User: The target is the GxxExxY protein from Candidatus Falkowbacteria bacterium RIFOXYC2_FULL_36_12: MGIVITKLQKTTKDYENMSVDKLIYKDLSYVLNGIVFQVFKYHGPGYREKTYCQSLGKLLKQNNISFEEQYKVPLTLYSEKLSNRYFDFIIDDKIVIEVKVGKRLYQKDFDQVTEYLKLSGYKLGLLVLFGSEKADIYRILNNI

The starting design is a 63-residue minibinder: MRETLKVSVFARDSYGQKYYFKLEGDPEDPLIDLAREAAETGDPELTDELLERVEERVEEASQ

Backbone model:
Amino acid sequence: MGIVITKLQKTTKDYENMSVDKLIYKDLSYVLNGIVFQVFKYHGPGYREKTYCQSLGKLLKQNNISFEEQYKVPLTLYSEKLSNRYFDFIIDDKIVIEVKVGKRLYQKDFDQVTEYLKLSGYKLGLLVLFGSEKADIYRILNNI
Amino acid sequence: MRETLKVSVFARDSYGQKYYFKLEGDPEDPLIDLAREAAETGDPELTDELLERVEERVEEASQ
């Protein structure tokens, strides 16, 4: 069961912007978004996931950002969706990052990150797609 | 009502940021009601309000 909200554009009304001050981990997530876009700009499309992840790790180090690579889901987080799964990064013990390469993301990709957030208590995940024409980044929020 | 709804939401804010989250609650939960209305009308102001309130609720739950 789900609701899909279509793509939003700025309106012609004098609408107050959503407060960027209310974004969870606002400053860190903006830096991470920038790093993701830099990686795609440097490589372009068509590389394997490992290539993009190696470059992400290098830029994280260059920006003095603490992280863990290839995080294995702990056995104490019981879920069949997470069995035998490694997430690509945990940033500063705050943000989960999962990287995909391909033409699109699938519902299972969103569900995997969502379930991990639910079980672990992390507030925010970034699901990154390095696609054929652009990088896409989704903010995935813990259940409420 | 005693029903519990599970709602999956894909959204994009006015700056182009893409979101995914799940809401769980009864059908009369104001946040689920807002999500339903935003989806039905396509009103970008309702979507922006939804996203702001979701971020607030997630942050508050962690306090």
């Amino acid at each position: 069961m789900g609701i899909v909200i279509t793509k939003l554009q700025k309106t012609t009304k004098d609408y107050e912007n959503m407060s960027v001050d209310k974004l969870i981990y606002k400053d860190l997530s903006y830096v991470l978004n920038g790093i993701v876009f830099q990686v795609f700009k440097y490589h372009g499309p068509g590389y394997r996931e490992k290539t993009y992840c190696q470059s992400l790790g290098k830029l994280l180090k260059q920006n003095n950002i603490s992280f863990e690579e290839q995080y294995k889901v702990p056995l104490t987080l019981y879920s069949e969706k997470l069995s035998n799964r490694y997430f690509d990064f945990i940033i500063d013990d705050k943000i989960v990052i999962e990287v995909k390469v391909g033409k699109r993301l699938y519902q299972k990709d969103f569900d995997q990150v969502t379930e991990y957030l639910k079980l672990s208590g992390y507030k925010l995940g970034l699901l990154v797609l390095f696609g054929s024409e652009k990088a896409d980044i989704y903010r995935i929020l813990n259940n409420i | 009502m005693r029903e519990t709804l599970k709602v999956s939401v894909f959204a994009r804010d006015s700056y182009g940021q893409k979101y995914y989250f799940k809401l769980e609650g009864d059908p009369e939960d104001p946040l689920i009601d807002l999500a339903r209305e935003a989806a039905e009308t396509g009103d970008p102001e309702l979507t922006d309000e939804l996203l702001e309130r979701v971020e607030e609720r997630v942050e508050e739950a962690s306090q």

How does it sit?

Model: Its second strand pairs with the target strand carrying R139 and L141, while its second helix lies against target K22, I24, K123 and I144. All structures and binding outcomes here are computed, not measured.

User: What do Y20→R and E56→W do?

Model: Binder Y20 hydrogen-bonds to target Q107 and rests on F110 and I140, while E56 forms a salt bridge with target K22. Predicted affinity is far lower, and the variant has no reliable placement. Losing either the aromatic packing or the charge pair could be responsible. The starting design remains the template for further mutations.

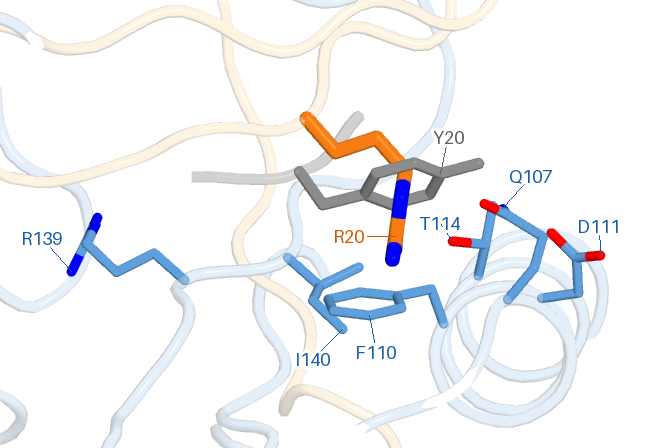
Y20→R overlaid on the earlier pose near Q107, F110 and I140, with the old side chain gray, the new one orange and target residues blue. Each close-up shows one of several predicted models, with close polar atoms joined by dashes; only those that persist from model to model count as bonds in the text.

User: What about L5→P with T47→I?

Model: Binder L5 makes no lasting contact, and T47 touches target I5. The pair is expected to enhance affinity and enters the template. P5 also stays off the target, while I47 reaches both I5 and K7. A larger nonpolar side chain plausibly covers this patch better, though the proline may contribute.

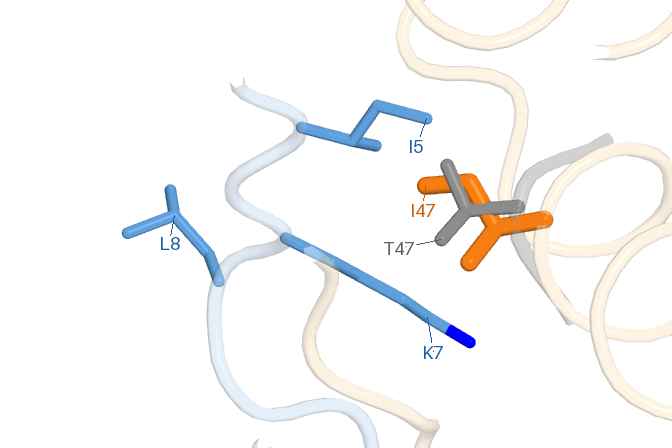
T47→I beside target I5, K7 and L8.

User: And F10→R with R12→K?

Model: Binder F10 lies against target V4, F110 and Y138, and R12 only grazes I5 and K7. Predicted binding is essentially unchanged, so the template stays. R10 retains F110 and hydrogen-bonds to Q107, perhaps offsetting the lost ring contacts. K12 remains peripheral.

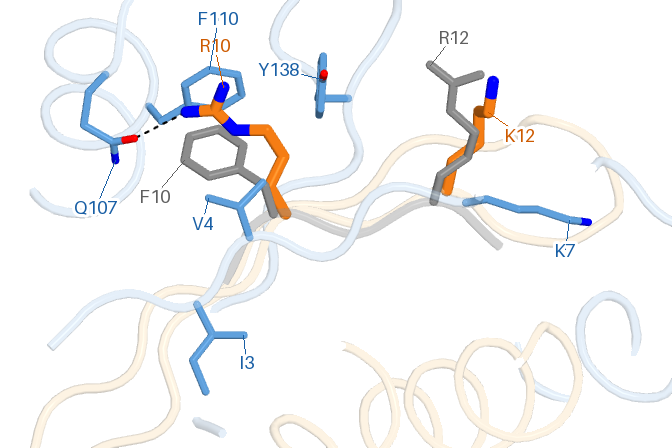
F10→R and R12→K among target V4, K7, Q107, F110 and Y138.

User: How do K18→L and S62→M fare?

Model: Binder K18 touches target Y138 and pairs with D136, but sits near the like-charged K134. S62 touches target K123. This variant outperforms the template in silico and replaces it. L18 lies against D136 and Y138, while M62 spreads over I24, Y25 and K123. Relief of repulsion and added nonpolar contact may both outweigh the lost salt bridge.

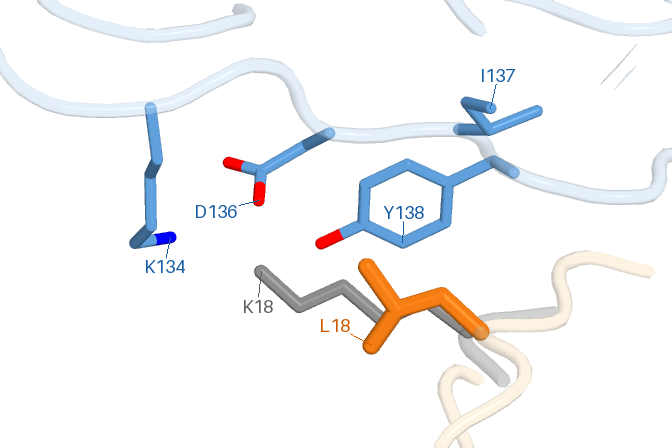
K18→L beside target K134, D136 and Y138.

User: What happens with G25→A, V54→A and A61→R?

Model: Binder G25 has no persistent contact, V54 rests on target I144, and A61 brushes K123. Predicted affinity is higher, and all three carry forward. A25 stays clear and A54 hardly touches the target, but R61 lies along I144 and hydrogen-bonds to its backbone. Arginine suits the negatively charged end of a chain, though its share of the gain is not isolated.

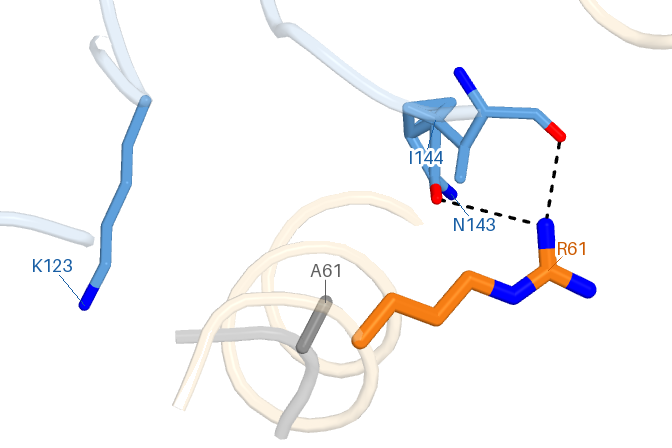
A61→R near target K123, N143 and I144.

User: What of E24→M, E56→Y and V58→F?

Model: Binder E24 and E56 only skim target I144 and K22, respectively, while V58 nestles against I24, K123 and N143. Predicted binding is much weaker. M24 stays marginal and Y56 meets target K22, but F58 trades I24 and N143 for N142. Binder E59 and M62 also lose contacts, suggesting that the added bulk shifts the helix.

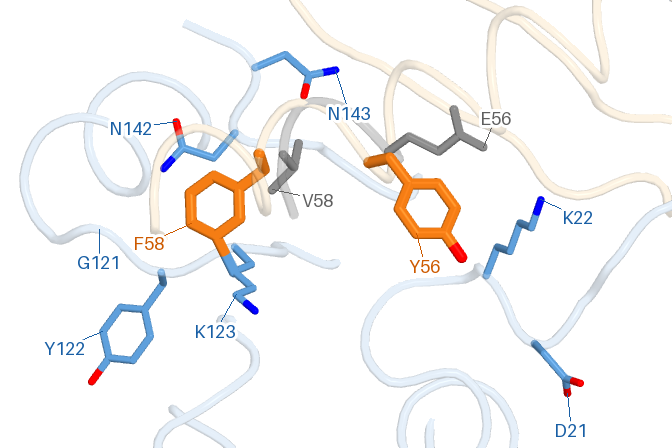
V58→F and E56→Y near target K22, K123, N142 and N143.

User: And S8→T with M62→T?

Model: Binder S8 makes backbone hydrogen bonds with target M1 and I3, and M62 now covers G121, K123 and N142. The variant underperforms in silico. T8 loses the bond to M1, and T62 reaches only K123. Threonine may be too short at 62, although either loss could matter.

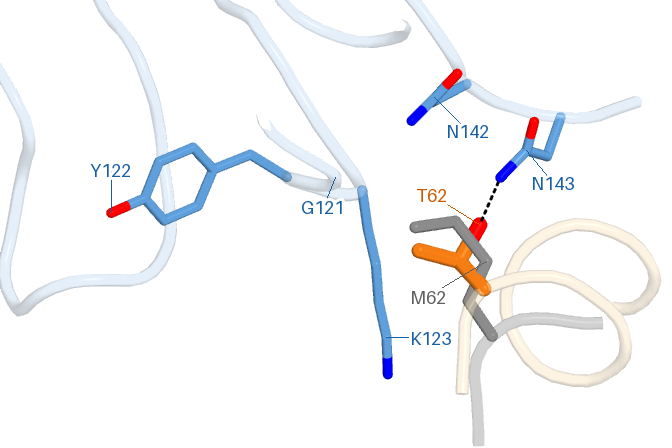
M62→T beside target G121, K123 and N142.

User: What do L18→V, I47→D and E59→Y do?

Model: Binder L18 contacts target D136 and Y138, I47 contacts I5 and K7, and E59 touches I24 and pairs with K123. Together the mutations are expected to reduce affinity sharply. V18 loses D136, D47 leaves its patch to hydrogen-bond with T6, and Y59 keeps only I24. Packing and charge pairing suffer at once, so the cause is not separable.

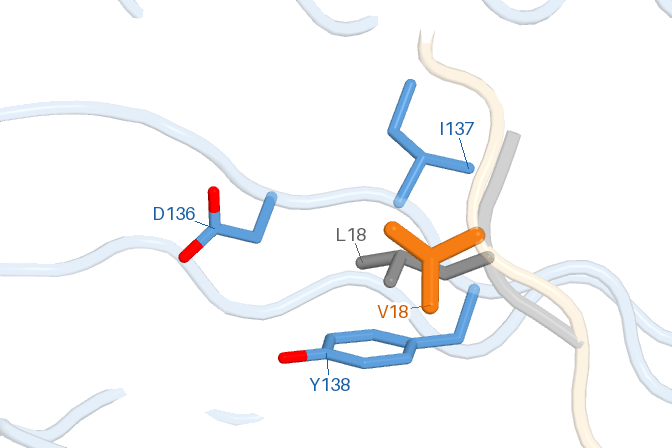
L18→V beside target D136, I137 and Y138.

User: How about L18→D with R57→A?

Model: Binder L18 sits on target D136 and Y138, while R57 scarcely reaches N143. Predicted affinity is lower. D18 keeps Y138 but loses D136, and A57 just brushes I144. An acid probably makes a poor neighbor for D136, though the alanine may also play a part.

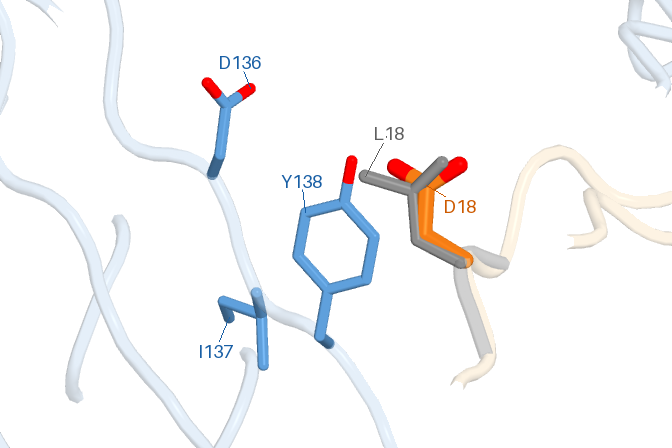
L18→D beside target D136, I137 and Y138.

User: And F10→I with D13→E?

Model: Binder F10 leans on target V4 and F110, its backbone bonded to I3 and I5. D13 lightly touches L8 and M18. This variant underperforms badly in silico, with no dependable pose. Since arginine was tolerated at 10, a ring seems unnecessary. Isoleucine's shorter, branched shape may fit poorly, or E13 may be responsible.

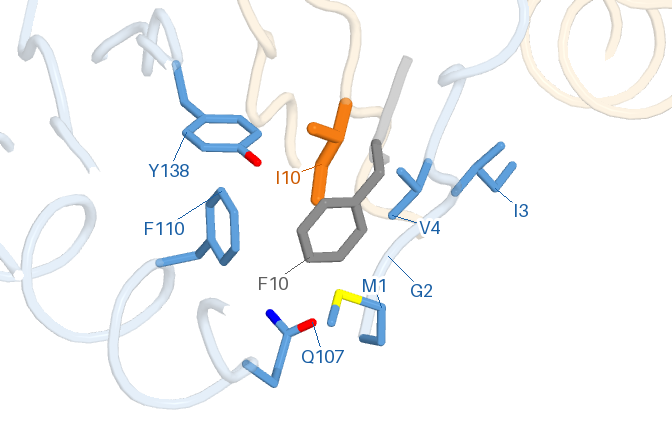
F10→I near target I3, V4, F110 and Y138.

User: What comes of S8→D, Q17→D and R61→V?

Model: Binder S8 pairs with the backbone of target M1 and I3. Q17 hydrogen-bonds to N33 and the I137 backbone and touches R139, while R61 holds I144. Predicted binding is far weaker, and the pose is uncertain. The shorter replacements at 17 and 61 probably cannot reproduce those hydrogen bonds.

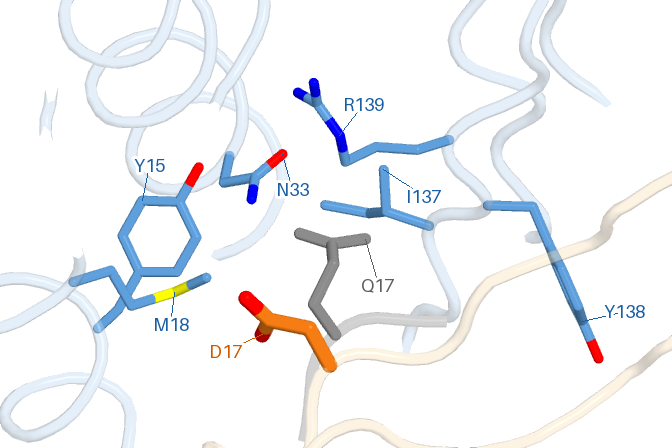
Q17→D overlaid on the earlier pose near target N33, I137 and R139.

User: What about L18→E and M62→R?

Model: Binder L18 meets target D136 and Y138, and M62 spans G121, K123 and N142. Predicted affinity is much lower. E18 gains a salt bridge to K7 but loses D136, and R62 merely grazes K123. Each mutation puts a charge near a like one, which may explain the drop.

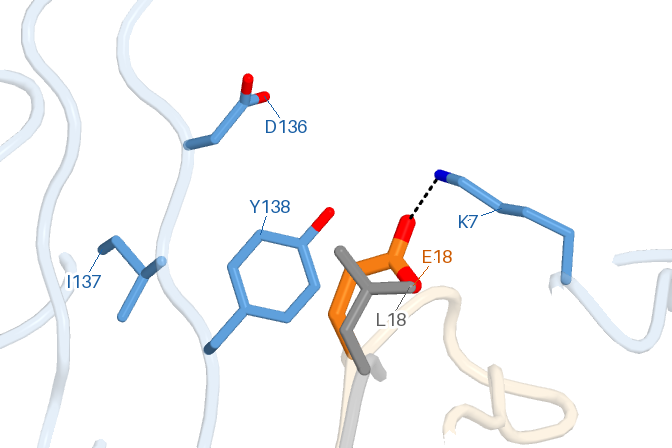
L18→E near target K7, D136 and Y138.

User: And E52→V with E55→D?

Model: Binder E52 forms a salt bridge with target K22. E55 pairs with R139, hydrogen-bonds to the I24 backbone and touches L23, I24 and L141. These mutations are expected to reduce affinity. V52 touches K22 without a charge to offer. D55 keeps the R139 bridge but loses L141 and the backbone bond, suggesting that length matters as well as charge.

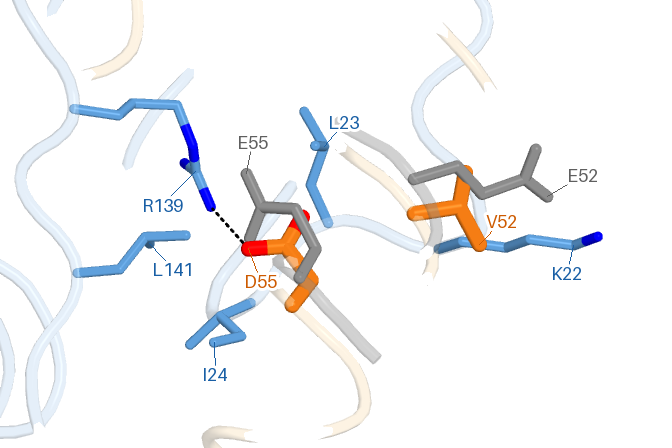
E55→D and E52→V near target K22, I24, R139 and L141.

User: How do E55→F and E59→A compare?

Model: Binder E55 and E59 both touch target I24, and they pair with R139 and K123, respectively. The variant underperforms by a wide margin in silico. F55 lies against target V20, K22, L23 and L141, while A59 loses contact. The new packing apparently cannot replace the salt bridges and the bond to I24.

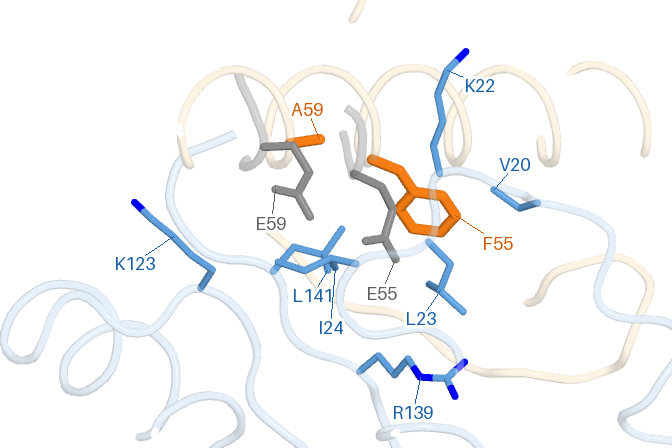
E55→F and E59→A near target L23, I24, K123 and R139.

User: What do E52→L, R61→H and M62→E do?

Model: Binder E52 pairs with target K22, R61 bonds to I144, and M62 covers G121, K123 and N142. Predicted binding is weaker. L52 touches V20 instead, H61 switches to the N143 backbone, and E62 touches only K123, with no salt bridge. Lost charge pairing and shorter reach are both plausible causes.

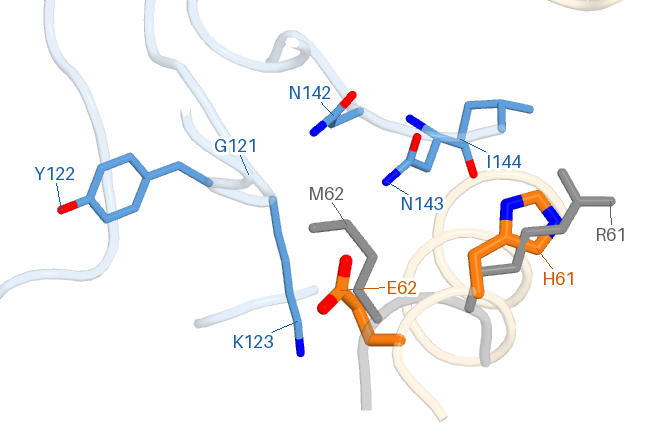
M62→E and R61→H near target K123, N142, N143 and I144.

User: And Y15→K with R57→I?

Model: The binder's Y15 rests against the target's D14, Y15 and M18, whereas R57 hardly meets N143. Predicted affinity is far lower, and no convincing pose emerges. Losing the tyrosine's broad contact is a likely reason, though a branched isoleucine could also unsettle the helix.

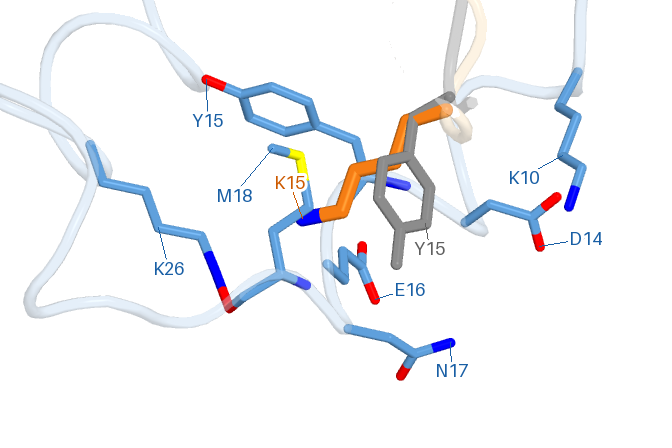
Y15→K overlaid on the earlier pose near target D14, Y15 and M18.

User: Which design comes out best?

Model: The template carrying L5→P, K18→L, G25→A, T47→I, V54→A, A61→R and S62→M has far stronger predicted binding than the start: MRETPKVSVFARDSYGQLYYFKLEADPEDPLIDLAREAAETGDPELIDELLERAEERVEERMQ

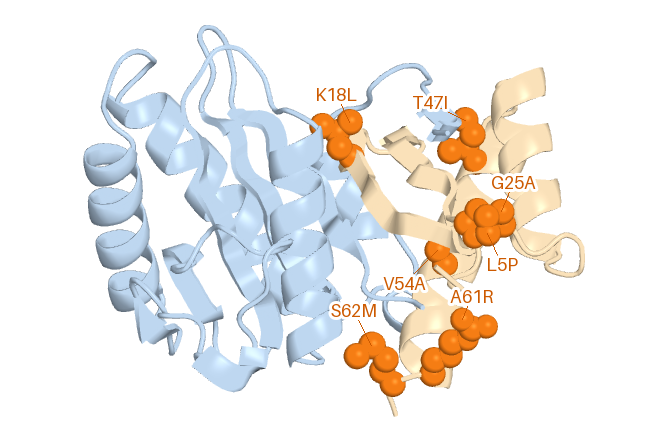
The final complex, with the target pale blue, the binder pale orange and side chains that differ from the start as orange spheres.

User: What does this target want from a binder?

Model: The predictions favor strand pairing on two fronts: binder S8, F10 and R12 along target M1 to I5, and binder L18 and Y20 along R139 to L141. Around these, they favor tyrosines at 15 and 20, hydrogen-bonding glutamine at 17, leucine at 18 against Y138, and isoleucine at 47 against I5. Position 10 appears to accept phenylalanine or arginine.

On the second helix, they favor glutamates at 52, 55 and 59 facing target K22, R139 and K123, and compact valine at 58. Arginine at 61 and methionine at 62 provide reach near the target's C-terminus.

Because every variant combines mutations, these preferences are inferences. The predictions argue against acids at 18 or 47, aromatics at 55, 58 or 59, short or charged residues at 62, and trading the helix's salt bridges for hydrophobic contact.